This site poses a problem of mixed chemistry. The target is a DNA-binding transcriptional MerR regulator from Rhodospirillales, and the surface in question is built from helices. Leucine, isoleucine, methionine and phenylalanine side chains lie there among many arginines and glutamates. A binder has to cover the nonpolar parts without stranding its own polar groups, and it has to meet charges of both signs.

Everything below, structures and outcomes alike, is computed; nothing has been measured in an assay.

Target: MDRDHTYTVSELAKLFDLTPQALRFYEEKGLLSPGRMGGARFYTYRDRARLQMIQRFRRLGFSLEDIAEYLDLYRSGQDGSDQYRVGLEKIRRRLAEMETMRQEVETIISELHVLEDEALTRIGAGAATGE

Starting binder, a 69-residue minibinder: MRRRRRIRLIIRFMLRILRFFQREVDDALRPVEGSDEPAEARIERLFDAMERYLRVIRRFKRIAERLRQ

Computed backbone of the complex, before any changes:
Amino acid sequence: MDRDHTYTVSELAKLFDLTPQALRFYEEKGLLSPGRMGGARFYTYRDRARLQMIQRFRRLGFSLEDIAEYLDLYRSGQDGSDQYRVGLEKIRRRLAEMETMRQEVETIISELHVLEDEALTRIGAGAATGE
Amino acid sequence: MRRRRRIRLIIRFMLRILRFFQREVDDALRPVEGSDEPAEARIERLFDAMERYLRVIRRFKRIAERLRQ
């Protein structure tokens, strides 16, 4: 773990299975702030750790705007209570969205139960009238 | 007939798994009185539980949609 190690665009993108365009996109959104060396972008260990967190929030389904807001509070050196409070609000909102998705699954499952019961009724009626 | 029995078993299994992961998220959200667990560790457990729950929800939605068709 070399905190003075730097990464090129290609190295960092490969490490996270991303394209260089994805890293540029994050830069444009203010989520990454690479350094410049001879006009070439380079990333530090801090940038790698930040990207890891960005990717985790993306897997959780947070928007880029939510991620940017959370990370900006951390960067500004605000006390931990503000970042904690903002994070909790975003987490609660995402959990409510996940509950809606869960309910959608249960609705589909309920529809499958109804179809199963209808099929069993038709099979039973066919058996009773057959031979 | 054999396909319909397997579908019913799959549905029962999916519902049980959804309740399990929902409980994991709820447990991670619940304050633990008297705990000296750092806030960062609590948040990490919550994110882990949310990731697992979301993955299961998405997967079961795809399975249920395929079975409905």
């Amino acid at each position: 773990m070399d905190r003075d190690h730097t990464y090129t665009v290609s190295e960092l993108a490969k490490l996270f299975d991303l394209t260089p365009q994805a890293l540029r996109f994050y830069e444009e959104k203010g989520l990454l702030s690479p350094g410049r060396m001879g006009g070439a972008r380079f990333y530090t260990y801090r940038d790698r750790a930040r990207l890891q967190m960005i990717q985790r929030f993306r897997r959780l389904g947070f928007s880029l705007e939510d991620i940017a807001e959370y990370l900006d509070l951390y960067r500004s050196g605000q006390d931990g209570s503000d970042q904690y409070r903002v994070g909790l609000e975003k987490i609660r909102r995402r959990l409510a969205e996940m509950e809606t998705m869960r309910q959608e699954v249960e609705t589909i499952i309920s529809e499958l139960h109804v179809l199963e019961d209808e099929a069993l009724t038709r099979i039973g009626a066919g058996a009773a009238t057959g031979e | 007939m054999r396909r319909r029995r397997r579908i019913r078993l799959i549905i029962r299994f999916m519902l049980r798994i959804l309740r399990f992961f929902q409980r994991e998220v709820d447990d991670a959200l619940r304050p633990v009185e008297g705990s000296d667990e750092p806030a960062e560790a609590r948040i990490e457990r919550l994110f882990d539980a949310m990731e697992r729950y979301l993955r299961v929800i998405r997967r079961f939605k795809r399975i249920a949609e395929r079975l409905r068709q």

The binder's helix 2 does much of the work at the start. Its Phe47, Met50 and Leu54 cover target residues around Leu60, Ile91 and Met98, while its acids face the target's Arg56 and Arg59. Helix 1 runs along the target's Leu95, Glu106, Ile109 and Glu116. Each trial below is compared with the best design so far, beginning with this one.

### Trial 1: M1Q/D48E/L54K

The changes are M1Q in the N-terminal loop and D48E and L54K in helix 2. The trio ranks far lower in the prediction, so the starting design stays the best. Before the changes, the binder's Met1 touches the target's Ile123, Asp48 pairs with Arg56, and Leu54 sits among Leu60, Met98 and Met101. No reliable placement emerges afterwards. D48E keeps its charge, whereas L54K probably costs more, putting a charge in a nonpolar pocket, but the trio doesn't separate them.

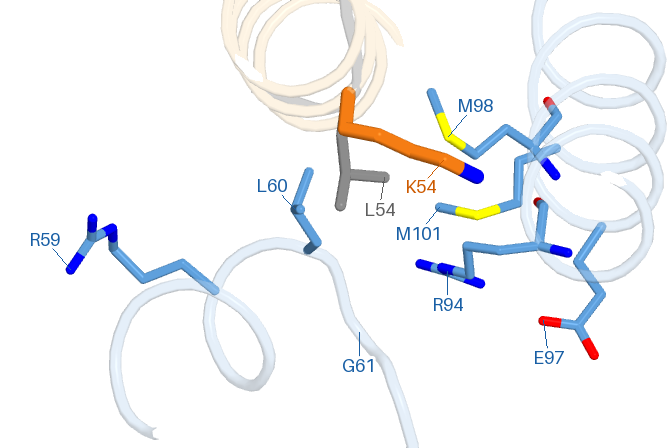
L54K laid onto the earlier design's pose, with the old side chain gray, the new one orange and target residues including Leu60, Met98 and Met101 blue. In every panel, a dashed line is a polar contact in that particular model; the text counts only contacts that most of the models share.

### Trial 2: R4Q/L18V/R68K

This trial joins R4Q in the loop, L18V in helix 1 and R68K near the end of helix 2. It is a far poorer predicted binder, and the starting design is kept. The binder's Arg4 lies on the target's Leu120, and Leu18 only grazes Arg102 and Val105. Arg68 does more, covering Ile108 and Leu112 while pairing with Glu111. Lysine keeps the positive charge, so charge alone doesn't explain the drop. The new contacts can't be read with confidence, and no single change can be blamed.

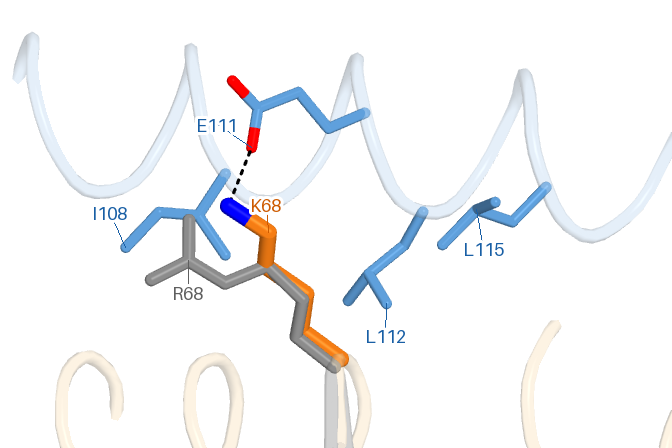
R68K beside the target's Ile108, Glu111, Leu112 and Leu115.

### Trial 3: Q22R/L46E/Y53Q

Here Q22R in helix 1 is combined with L46E and Y53Q in helix 2. Predicted binding is greatly reduced, and the best design so far doesn't change. The binder's Gln22 hydrogen-bonds to the target's Glu99, Leu46 lightly meets Ile91, and Tyr53 rests on Met98. An arginine could suit Glu99, but the other two changes swap nonpolar surface for polar groups beside Ile91 and Met98, a likely cost. The model settles on no clear arrangement, so this remains an inference about the set.

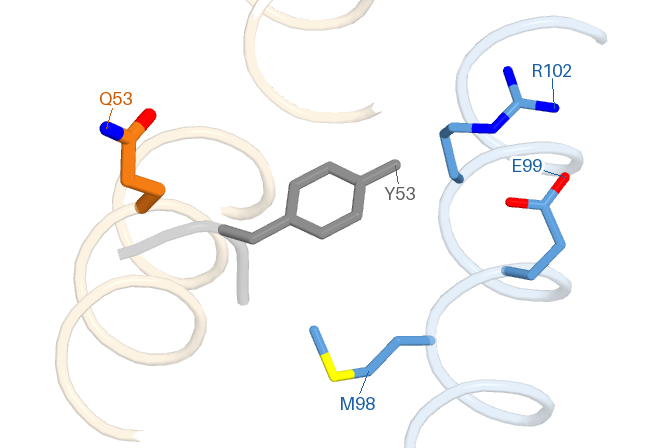
Y53Q laid onto the earlier design's pose, near the target's Met98, Glu99 and Arg102.

### Trial 4: R42Q/A64S/L67F

All three changes, R42Q, A64S and L67F, are in helix 2. The combination comes out behind in the prediction, though by less than the earlier trios, and the starting design remains the reference. The binder's Arg42 has only a marginal contact with the target's Tyr84. Ala64 sits against Ile108 and Leu67 against Leu112. Serine brings a polar group to Ile108, and phenylalanine needs more room than leucine; either could hurt. With no trustworthy pose for the variant, the cause stays open.

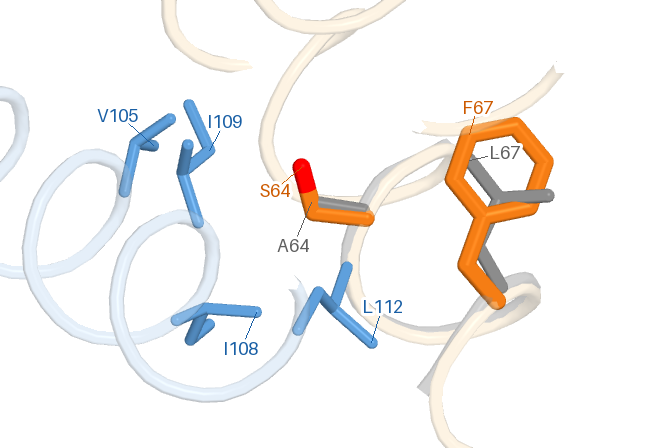
A64S and L67F near the target's Val105, Ile108, Ile109 and Leu112.

### Trial 5: E44Q

The single change is E44Q, early in helix 2. Predicted affinity is about the same, so the design is not carried forward. The binder's Glu44 forms a salt bridge with the target's Arg56, and Gln44 replaces it with a hydrogen bond. Glutamine is polar enough to keep that partner without a charge, which may be why so little changes. The binder's Arg4 also loses its contact with Leu120, with no visible penalty overall.

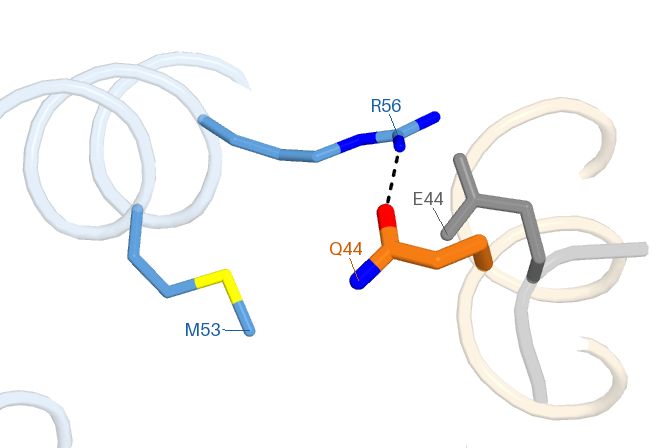
E44Q beside the target's Met53 and Arg56.

### Trial 6: I57M/F60A/A64V

I57M, F60A and A64V fall along the second half of helix 2. Together they rank far lower in the prediction, and the starting design holds its place. The binder's Ile57 covers the target's Met98, Met101 and Arg102, Phe60 brushes Val105, and Ala64 lies on Ile108. All three replacements are nonpolar, so polarity is not the issue. Losing the bulk of Phe60 is one possible cause, but its contact was slight, and the variant's own contacts are too uncertain to settle it.

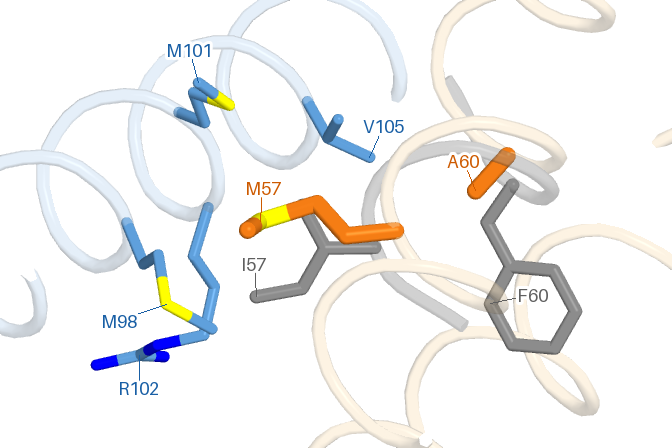
I57M and F60A near the target's Met98, Met101, Arg102 and Val105.

### Trial 7: I11R/M14I/L15H

I11R, M14I and L15H sit close together in helix 1. This trio is a better predicted binder and becomes the best design so far. Arg11 still covers the target's Ile109 and His113, though it gives up the Leu112 contact that Ile11 had. Ile14 keeps Met14's place on Ile109. His15 leaves Ile109 and only skims Glu106. The gain may reflect polar side chains suiting this mixed, partly acidic stretch, but the three changes were never separated.

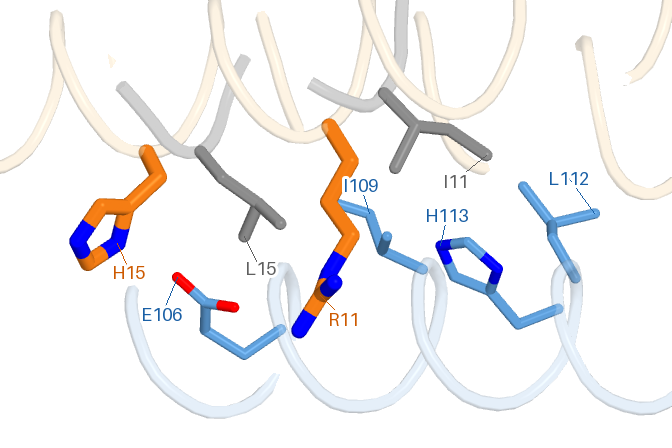
I11R and L15H near the target's Glu106, Ile109, Leu112 and His113.

### Trial 8: E44W/L54V/K61L

The changes are E44W, L54V and K61L, spread along helix 2. Predicted binding is far weaker, and the design from trial 7 is retained. The binder's Glu44 pairs with the target's Arg56, and Lys61 pairs with Glu104 while lying against Val105. Tryptophan and leucine remove both charged partners, a plausible cost. L54V also trims a side chain that fills the space by Leu60, Met98 and Met101. The prediction gives no firm pose, so the shares can't be divided.

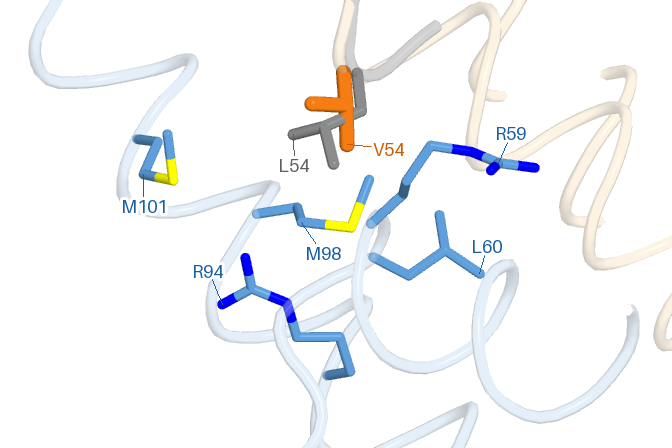
L54V near the target's Arg59, Leu60, Arg94, Met98 and Met101.

### Trial 9: I7E/L29E/E65L

I7E and L29E are in helix 1, and E65L is in helix 2. The set is a much poorer predicted binder, leaving the trial 7 design in front. The binder's Ile7 lies along the target's Glu116, Leu29 covers Leu95, and Glu65 rests on Ile108. I7E sets an acid next to an acid, and L29E sets one on a leucine; both are poor matches on paper. E65L looks milder, but no separate test exists, and the new interface is unresolved.

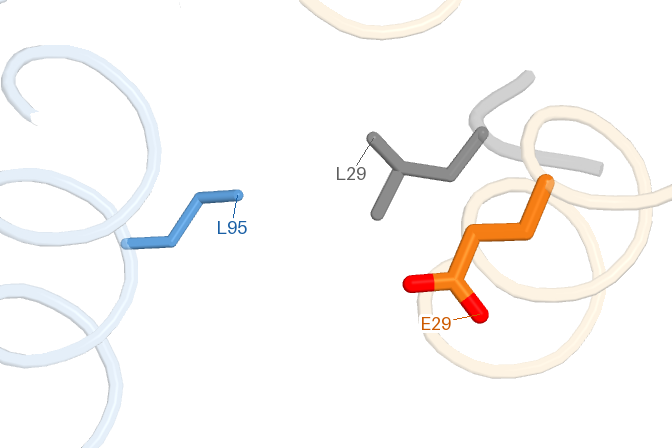
L29E laid onto the earlier design's pose, beside the target's Leu95.

### Trial 10: I43F

I43F is a lone change near the start of helix 2. It comes out ahead in the prediction and is carried forward. In the design it replaces, the binder's Ile43 has no lasting contact with the target. Phe43 reaches Tyr84, Leu88 and Ile91. A larger aromatic side chain probably covers this nonpolar patch better, and since nothing else was changed, the predicted gain belongs to this position.

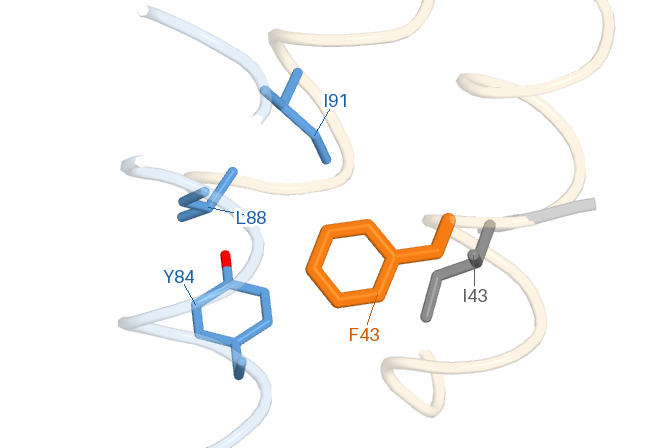
I43F beside the target's Tyr84, Leu88 and Ile91.

### Trial 11: R19T

R19T is another single change, in the middle of helix 1. It too ranks higher in the prediction and gives a new best design. The binder's Arg19 had no stable partner, while Thr19 hydrogen-bonds to the target's Arg102. Around it, the binder's Gln22 also bonds to Arg102 and Tyr53 engages Glu99, though Glu65 lets go of Ile108. Taking a positive charge away from the neighborhood of Arg102 may be what helps.

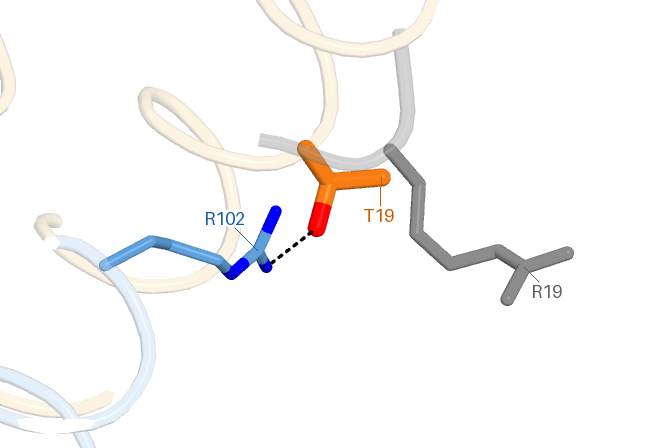
R19T beside the target's Arg102.

### Trial 12: F21L/G34N/E44Q

F21L and G34N are in helix 1, and E44Q returns in helix 2. The prediction puts this design far behind, so the trial 11 design stays. The binder's residues 21 and 34 have no steady target contact before or after, and Gln44 now has only a weak touch on Arg56. Elsewhere Ile14 leaves Ile109, and His15 and Thr19 lose their hydrogen bonds to Glu106 and Arg102. Arg11 gains a salt bridge with Glu106. E44Q alone was neutral in the starting design, so the size of this fall is not explained by the contacts.

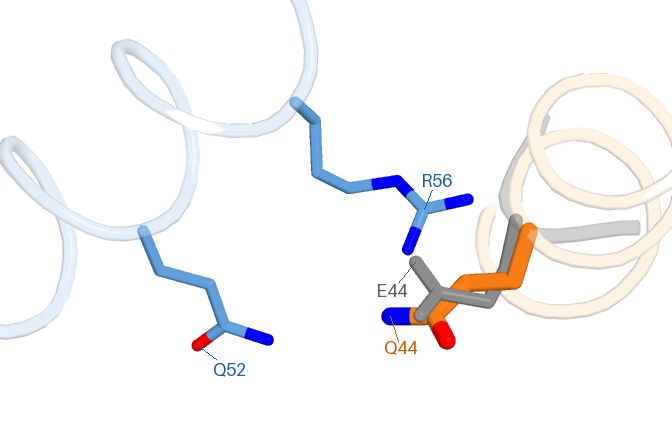
E44Q beside the target's Gln52 and Arg56.

### Trial 13: R68F

R68F stands alone, near the end of helix 2. Predicted affinity is far lower, and the best design so far is unchanged. The binder's Arg68 covers the target's Ile108 and Leu112 and pairs with Glu111. Phenylalanine could suit the two nonpolar neighbors but cannot answer the acid, which may contribute. That is a thin explanation for so large a loss, and the variant has no dependable pose to check it against.

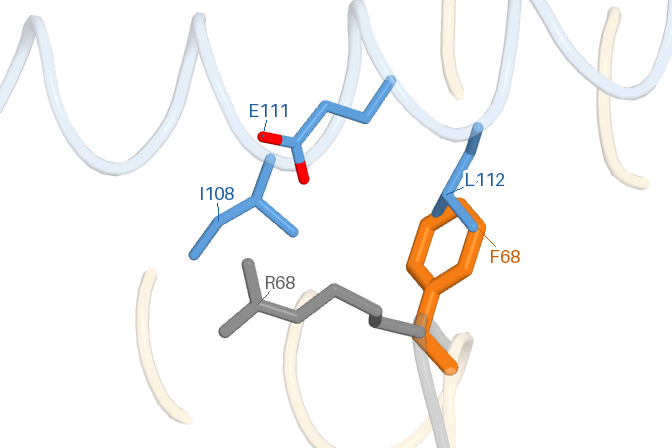
R68F laid onto the earlier design's pose, near the target's Ile108, Glu111 and Leu112.

### Trial 14: M1W/R8M/E51Q

M1W is in the loop, R8M in helix 1 and E51Q in helix 2. The trio is a poorer predicted binder, and the trial 11 design is kept. Trp1 makes only faint contact with the target's Leu120. Met8 stays on His113 but loses Arg8's salt bridge with Glu116. Gln51 gives up Glu51's salt bridges with Arg56 and Arg59 and hardly meets Leu60. New contacts from the binder's Arg42 and Phe43 don't make up for this. Lost charge pairing is the likely theme, though not assignable to one change.

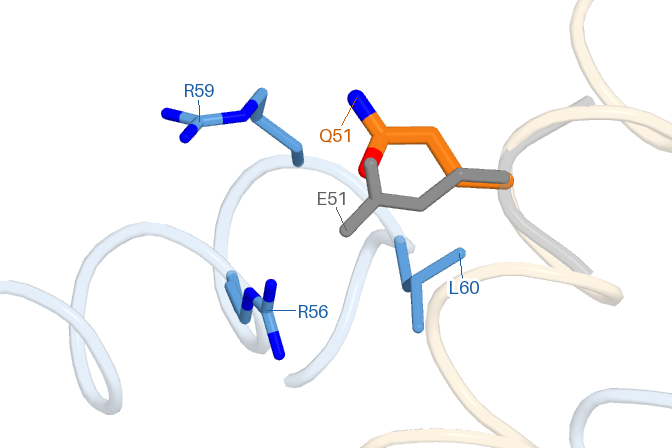
E51Q near the target's Arg56, Arg59 and Leu60.

### Trial 15: R8A/Q22K/A64V

R8A and Q22K are in helix 1, and A64V is in helix 2. Together they improve predicted binding and make the new best design. Ala8 loses the side-chain salt bridge, but its backbone hydrogen-bonds to the target's Glu116, as does that of the binder's Arg6. Lys22 lies against Glu99. Val64 reaches Val105, Ile108 and Ile109, where Ala64 met only Ile108. The larger nonpolar side chain plausibly helps, but credit is shared. The binder's Arg68 loses its salt bridge with Glu111 here, without spoiling the result.

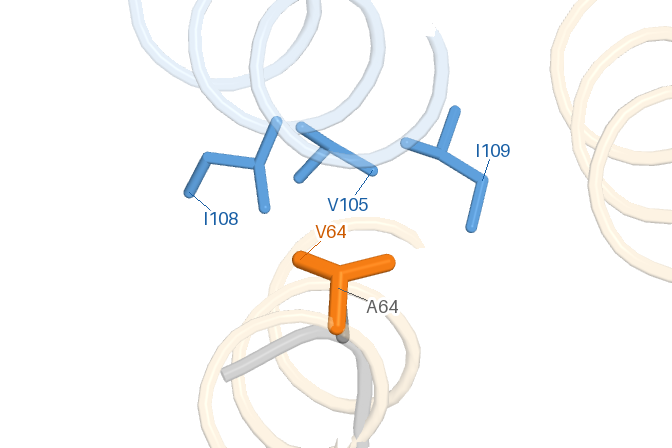
A64V beside the target's Val105, Ile108 and Ile109.

### Trial 16: F43Y

F43Y revisits the start of helix 2 on its own. Predicted binding is essentially unchanged, so phenylalanine stays. Both the binder's Phe43 and Tyr43 lie against the target's Tyr84 and Ile91. The aromatic ring is common to both, and the added hydroxyl apparently neither earns nor costs much.

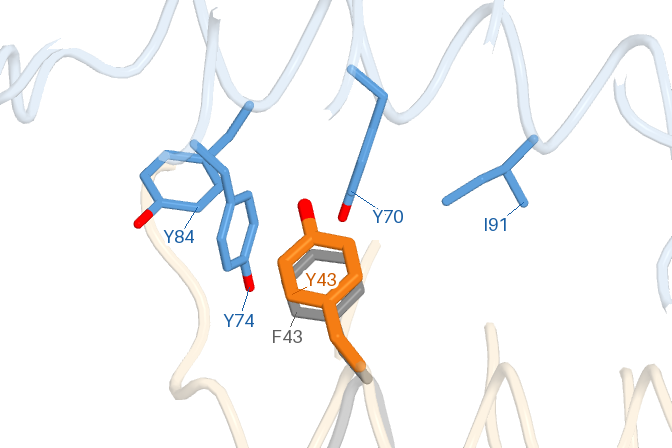
F43Y near the target's Tyr70, Tyr74, Tyr84 and Ile91.

### Trial 17: A8S/I14R/E51Y

A8S and I14R are in helix 1, and E51Y is in helix 2. The set ranks far lower in the prediction, so the trial 15 design remains the best. The binder's Ala8 bonds to the target's Glu116 through its backbone, Ile14 just reaches Val105 and Ile109, and Glu51 pairs with Arg56 and Arg59. E51Y removes that acid, and I14R places a charge by nonpolar residues. Either could matter, but the pose is unclear and the changes are inseparable.

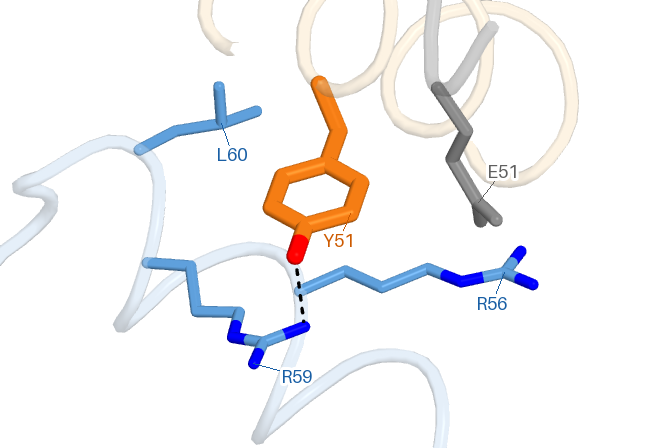
E51Y near the target's Arg56, Arg59 and Leu60.

The overall best is therefore the trial 15 design, predicted to be a far better binder than the start. It carries R8A, I11R, M14I, L15H, R19T, Q22K, I43F and A64V.

Final design: MRRRRRIALIRRFIHRILTFFKREVDDALRPVEGSDEPAEARFERLFDAMERYLRVIRRFKRIVERLRQ

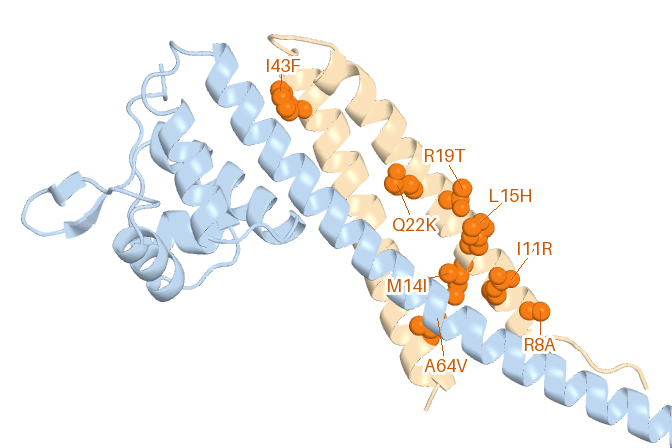
The whole final complex, target pale blue and binder pale orange, with side chains that differ from the start as orange spheres.

### What this target wants from a binder

The predictions favor a nonpolar strip on the binder's helix 2. Phe47, Met50, Leu54 and Ile57 cover the target's Leu60, Ile91, Met98 and Met101. Positions 47 and 50 were never varied, and changes at 54 and 57 appeared only in losing groups, so keeping them is prudent rather than proven. Position 43 has clearer support: an aromatic side chain by Tyr84 and Ile91 is favored over isoleucine, and phenylalanine and tyrosine are about equal.

Acids at 44, 48 and 51 suit the target's Arg56 and Arg59. Position 44 tolerated glutamine in the starting design; replacements at 51 came only in losing groups. Lys61 complements Glu104, again without an isolated test. Arg68 is worth keeping, since phenylalanine there is strongly disfavored, though its salt bridge seems dispensable.

On helix 1, threonine at 19 is favored over arginine near Arg102. Arginine at 11, histidine at 15 and a small residue at 8 belong to winning groups, as does valine at 64 on helix 2, but valine also sat in a losing one.

What to avoid, as far as these predictions go, is a charge set against the nonpolar strip, an acid near Glu116, or the loss of acids facing the arginines. Most of those warnings rest on combined changes, so single changes would be the best next check.